A glutamate on a β-strand stood out among the isoleucines and leucines of this site on Spt5, a transcription elongation factor from Desulfurococcaceae. Variants of a 92-residue minibinder were ranked against it.

Target, possibly a single domain: MSSEEAKIYAVRTTVGRELDVVLILERRIKELAEKGEDVGIASLIIPPGVRGYIFIEATKPTGIYKVISEVKHLKSSSLILVSKEEIERLIKPKPVVESIKVGDIVEIVRGPFKGMRAQVTNVDKNKNMLTVSILEATHAIPITISGEYVKPVKKGD

Starting binder: MFYIINVNPKKKSLALELAARAAILMLEGEIAAVPYFEATPDKFIIEFEKKKEGEKPEKLPKKVLEELKKLFSKHEEYKDLLEKIEELEKKQ

A model of the two together, with the target as the first chain:
Amino acid sequence: MSSEEAKIYAVRTTVGRELDVVLILERRIKELAEKGEDVGIASLIIPPGVRGYIFIEATKPTGIYKVISEVKHLKSSSLILVSKEEIERLIKPKPVVESIKVGDIVEIVRGPFKGMRAQVTNVDKNKNMLTVSILEATHAIPITISGEYVKPVKKGD
Amino acid sequence: MFYIINVNPKKKSLALELAARAAILMLEGEIAAVPYFEATPDKFIIEFEKKKEGEKPEKLPKKVLEELKKLFSKHEEYKDLLEKIEELEKKQ
């Protein structure tokens, strides 16, 4: 355990061409390795739910620059360091609507009602959708939003 | 869509954990298909297709499942994921 830590870098691709890029890069990495050159790349990832990007797990960005040079379907050679928090979102299951019940209080974390609390009035488990009523409004207007747009407010007791 | 290429499959990595979680989602019926799979001693590639509304999930191919279990059995930190996979496999 004396070697450098790998980090995750994002590289922008043409939407829909992520696999083409990954396969090209994998081939280049293998060719360089056969010549005795270690570019420090541990994995290539096409993240779910994020189109037009690939992730490269690597110990040194200089190795990444070498393999992405002149690759078709890359929109930029700029590397974006992917934060620990973003990585944790990828590997942890999203909150499932199965754990949210009618009557629960949630906080809206995306969209025009971000930051507001709402009470759940309906749960559609099949579509991962919730119908909620905004607590800060006196008009009982139900809104339907994705379960990804909320987080529970109350603790599990 | 989700791809994992693990250049050194004997070491833990973000890619290996994502592959394990995707396999669990397949066994639970959340992923529609595995359009591409390749495993060799020096790499592991798997593509997942997310299930759309109303779409029937495909069974996880036995070859894919066996290779995932082989990868995870070499890493103690993934023992609970391996146990989850084995539990779900029994229910099929």

All structures and outcomes came from computational predictions of the interface, not from measurement.

## Mutant 1: M1F, R21M

Binder M1 grazed target P48, while R21, on helix 1, lay against target I91 and hydrogen-bonded to its backbone. The mutant's predicted grip neither tightened nor loosened appreciably, so the start was kept. F1 packed on target P48, and M21 on target E88 and K92. The new packing may have offset the lost hydrogen bond.

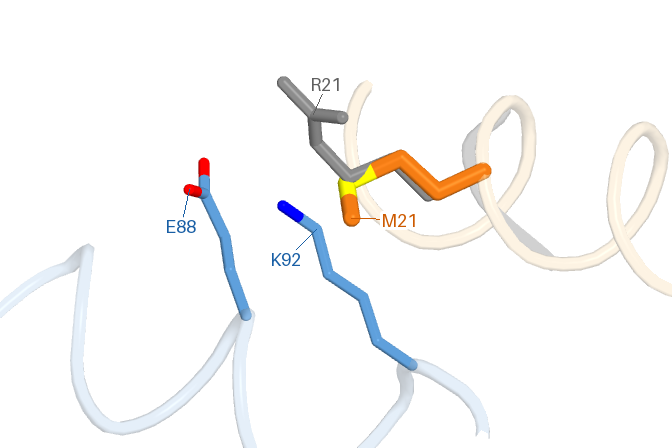
R21M near target E88 and K92, with the old binder laid onto the new pose (old side chain gray, new orange, target residues blue). Here and below, any dashes link polar atoms that lie close in one sampled model; only those that persist from model to model count as bonds in the text.

## Mutant 2: F2D, I5V, E17F, D42P

On binder strand 1, F2 brushed target I46, P47 and P48, and I5 brushed target L44. Helical E17 rested on target I91, and loop residue D42 grazed target K30. Built from the start, this mutant was the weaker predicted binder. It had no reliable pose, perhaps partly because aspartate put a charge beside a nonpolar patch.

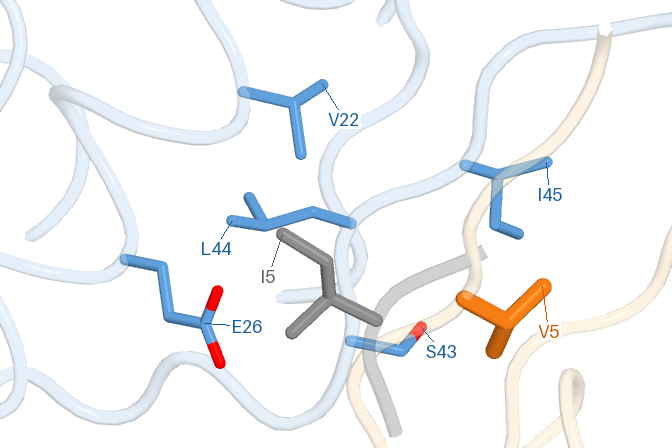
I5V with target V22, E26 and L44.

## Mutant 3: S13R, R21W

Binder loop residue S13 skimmed target E57, and R21 held target I91. With both changes, the modelled complex seemed more loosely bound. Its placement was uncertain, so no contacts showed whether either bulky replacement was responsible.

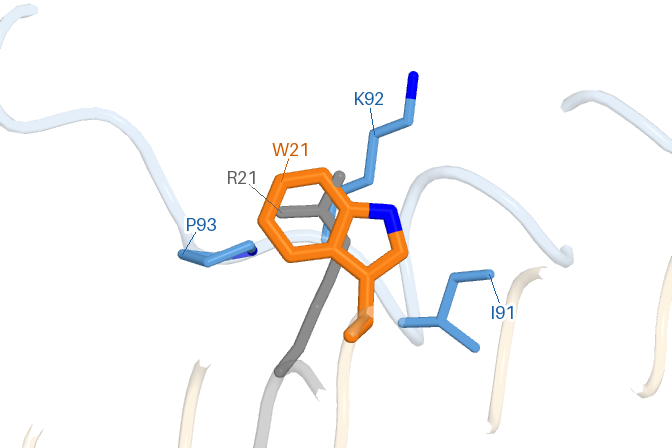
R21W with target I91, K92 and P93.

## Mutant 4: Y3E, L18M, D42N, E53N

L18, on binder helix 1, packed against target I45 and I91. Y3 and D42 lightly touched target I46 and K30, respectively, and E53 had no stable partner. The predicted grip loosened, and no clear pose emerged. Glutamate may have suited the nonpolar target I46 poorly, but that change was not isolated.

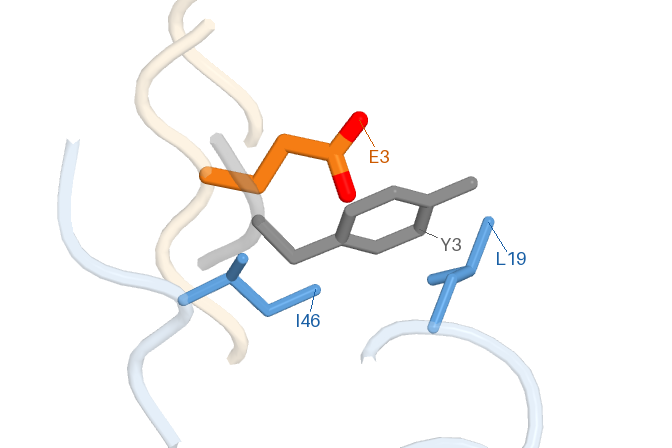
Y3E with target L19 and I46.

## Mutant 5: I4A, S13N, L18P, D42E

Binder I4, S13 and D42 grazed target L44, E57 and K30, respectively, while L18 sat on target I45 and I91. Also made from the start, this mutant was expected to bind more weakly. It could not be placed reliably. Proline, which lacks a backbone NH, may have disrupted helix 1.

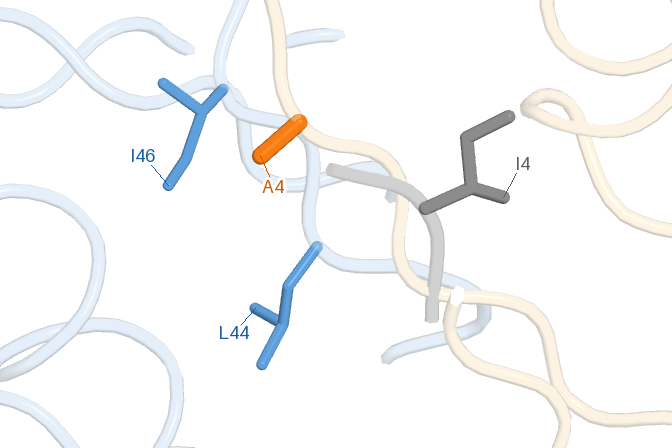
I4A near target L44 and I46, with the mutant laid onto the earlier pose.

## Mutant 6: N6D, K43R

Binder N6 brushed target A42 and S43, and K43, on strand 3, formed a salt bridge with target E26. With these changes, the modelled complex seemed about as tightly bound, and the start remained the best design so far. In a shifted pose, R43 kept the bridge but approached the like-charged target K30, while D6 stayed marginal. Repulsion may have cancelled packing gains at binder F2 and V7.

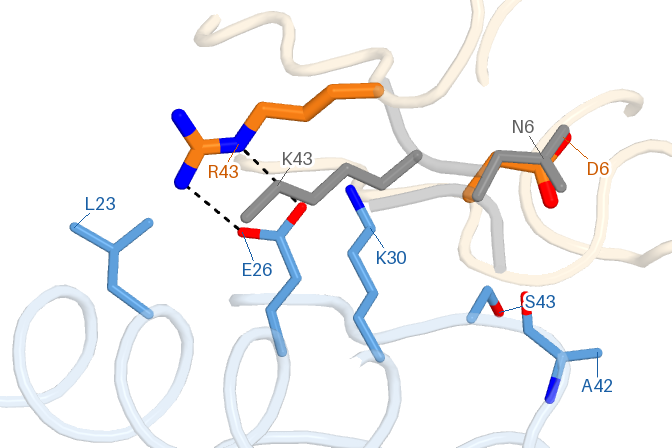
K43R and N6D with target E26, K30, A42 and S43.

## Mutant 7: N6I, A15Q, E47I, E53D

Binder N6 skimmed target A42 and S43, and helical A15 skimmed target S43, I45 and E57. Binder E47 and E53 made no lasting contact. The computed grip loosened, leaving no dependable pose. Glutamine was possibly too large for the space around position 15.

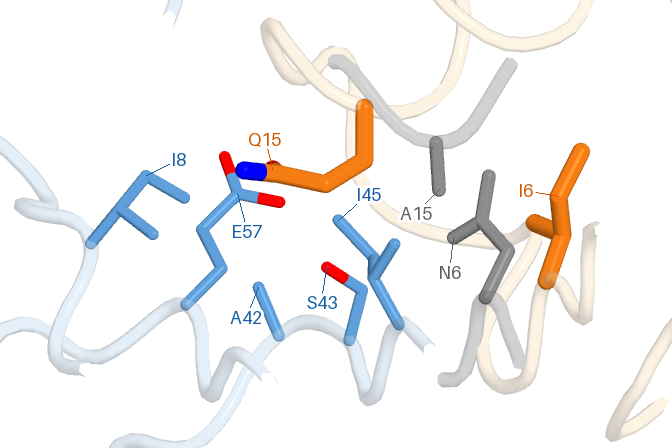
A15Q and N6I near target S43, I45 and E57, with the mutant laid onto the earlier pose.

## Mutant 8: F2L, E28W

Binder F2 only brushed target I46, P47 and P48, and E28, on helix 1, had no steady partner. Built from the start, this mutant was the stronger predicted binder, and both changes were carried forward.

The pose shifted, and L2 settled against target P48 and I91. Binder L18 gained packing on target E88, while L14 lost target I91. Leucine may have fitted the nonpolar patch better than a rigid ring, although an indirect effect of W28, still without steady contact, could not be excluded.

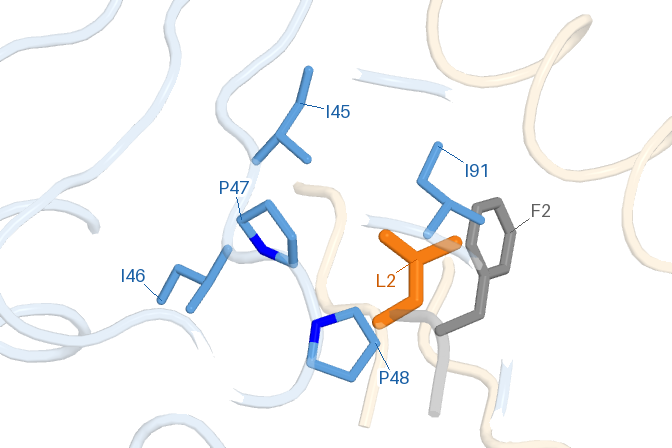
F2L near target I46, P48 and I91, with the old binder laid onto the new pose.

## Mutant 9: L14I

In the best design so far, helical L14 packed on target I8, and its backbone hydrogen-bonded to target E57. With L14I, the modelled complex seemed more loosely bound and had no trustworthy pose. Branching closer to the backbone may have fitted poorly in this particular background.

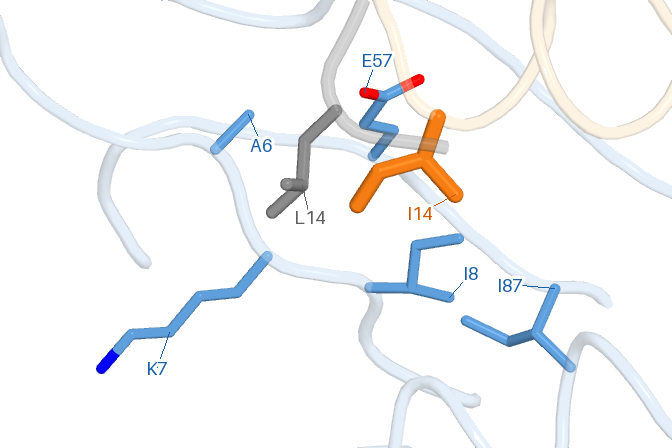
L14I with target I8, E57 and I87.

## Mutant 10: V7R, A15L

Binder loop residue V7 nestled among target I29, I41, A42 and L44, sharing a backbone hydrogen bond with A42. Binder A15 lay on target I45. The predicted grip loosened sharply, with no reliable pose. A long, charged side chain plausibly mismatched the nonpolar pocket, and leucine may have added crowding.

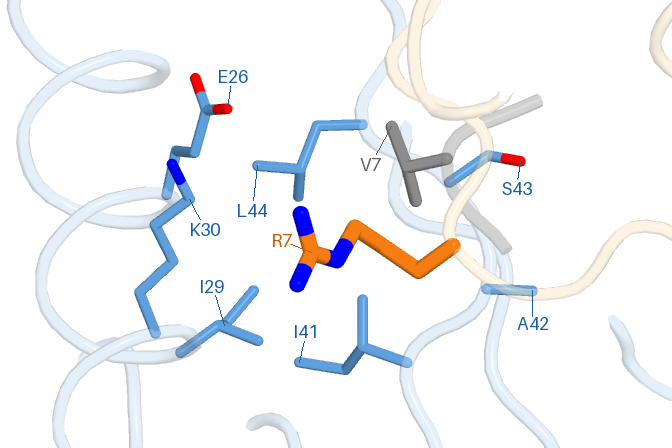
V7R with target I29, I41, A42 and L44.

## Mutant 11: N8W, K12Y, E49F, E58L

Binder loop residues N8 and K12 grazed target A42, with N8 also near target I41. Binder E49 and E58 had no stable contacts. Built from the best design so far, the mutant was predicted to be much the weaker binder. Its pose was unresolved, so contacts could not explain the cost of these more hydrophobic side chains.

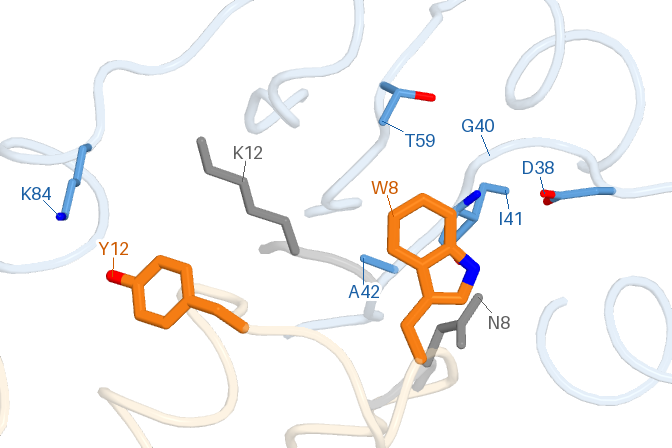
N8W and K12Y with target D38, I41 and A42.

## Mutant 12: K11P, S13T, P35Y, E49A

Binder K11 formed a salt bridge with target D38, and S13 hydrogen-bonded to target E57. Binder P35 and E49 lacked steady partners. With these changes, the modelled complex seemed far more loosely bound. No pose was dependable, but proline removed the bridging charge and may have distorted the loop.

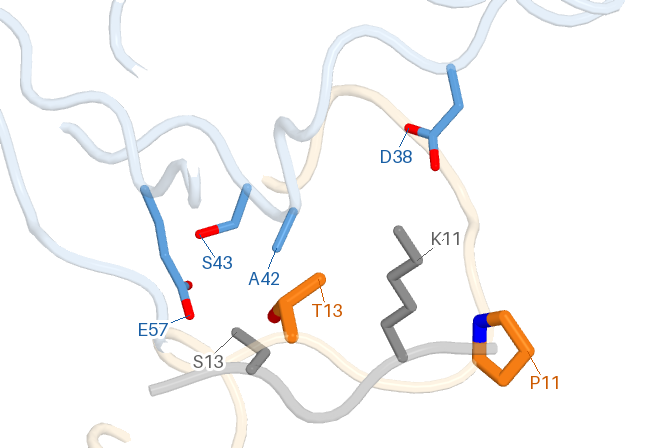
S13T and K11P near target D38 and E57, with the mutant laid onto the earlier pose.

## Mutant 13: V7L

Binder V7 occupied the pocket of target I29, I41, A42 and L44. The predicted grip of the V7L mutant loosened. L7 kept the backbone hydrogen bond but traded packing on target I41 and A42 for E26 and S43. The pose shifted and binder Y3 lost its packing on target I46, suggesting that here the longer side chain displaced strand 1.

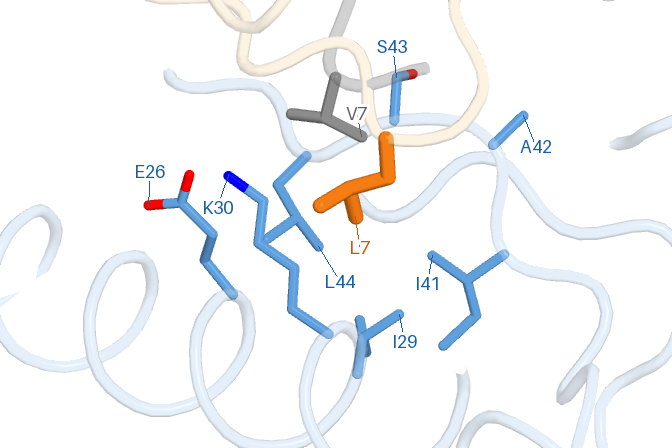
V7L with target E26, I29, S43 and L44.

## Mutant 14: V7L, L14I, R21I, K50Y

Binder V7 sat in its pocket and L14 on target I8. In this pose, neither R21 nor K50, on strand 3, touched the target consistently. Built from the best design so far, the mutant was by far the stronger predicted binder, and all four changes were kept.

The pose moved again. I21 packed on target E88 and I91, while Y50 lay against target P48 and I91 and hydrogen-bonded to the latter's backbone. L7 touched target I29, and I14 touched target I8 and E57, both retaining their backbone hydrogen bonds. Binder E17 gained a salt bridge with target K84.

Since V7L and L14I had each fared worse alone, the gain probably depended on R21I, K50Y or both. Their contacts around target I91 may have set a pose that accommodated the other two.

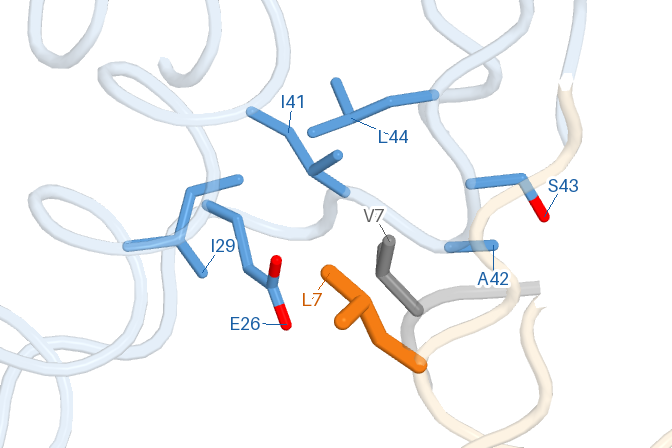
V7L with target I29, A42 and L44.

## Mutant 15: F72L

F72, on binder helix 2, made no lasting target contact. With F72L, the modelled complex seemed more tightly bound, and the change was kept. L72 had no steady partner either, while binder N6 lost a hydrogen bond to target S43 and A15 lost packing on target I45. The contacts did not explain the gain.

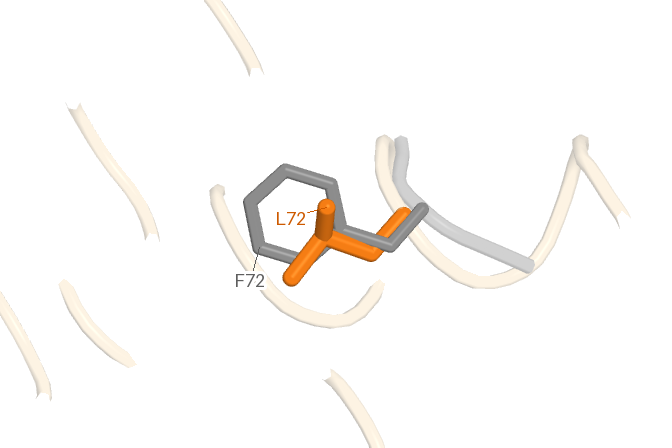
F72L, with no target residue close enough to draw.

## Mutant 16: I5V, L7V

Binder I5 packed on target V22, E26 and L44, and L7 on target I29 and A42. The predicted grip loosened, and neither change was kept. Both valines retained their backbone hydrogen bonds but lost the helical target residues V22, E26 and I29. In this pose, they were probably too short to reach them.

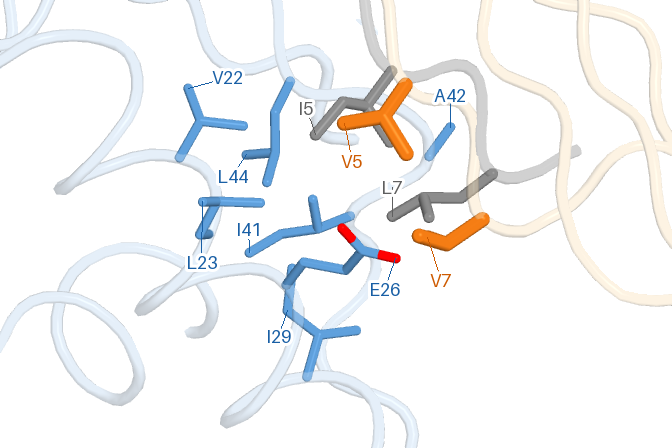
I5V and L7V with target V22, E26, I29, A42 and L44.

## Final design

Mutant 15 was the best overall, predicted to bind far better than the start. It carried F2L, V7L, L14I, R21I, E28W, K50Y and F72L.

Final binder: MLYIINLNPKKKSIALELAAIAAILMLWGEIAAVPYFEATPDKFIIEFEYKKEGEKPEKLPKKVLEELKKLLSKHEEYKDLLEKIEELEKKQ

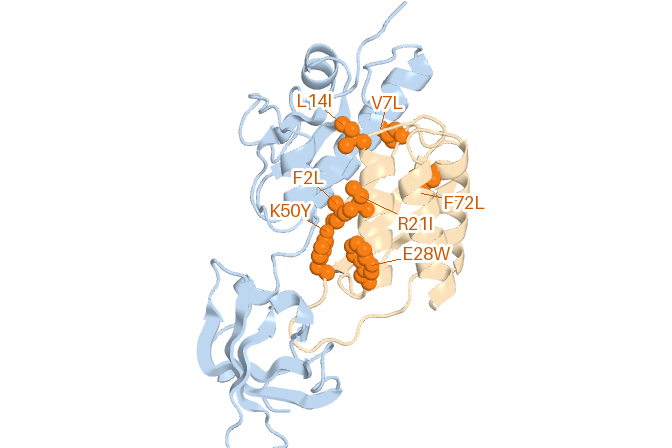
The final complex, with the target pale blue, the binder pale orange and side chains that differ from the start as orange spheres.

The predictions favored a binder that paired with the target's strand, with backbone hydrogen bonds from Y3, I5 and L7 to target I46, L44 and A42. Aliphatic side chains at 5 and 7 also reached target V22 and I29, though the preferred size at 7 depended on context.

They also favored surrounding target I91 with nonpolar side chains at binder positions 2, 18 and 21, plus a hydrogen-bonding tyrosine at 50. An aliphatic residue at 14 covered target I8, while target E57 bonded to the binder backbone at 14 and 15. Binder E17 and K43 supplied opposite charges for target K84 and E26.

Mutants with charge at 2, 3 or 7, bulk at 8 or 15, or proline at 11 or 18 were disfavored, although each of those changes was tried only alongside others.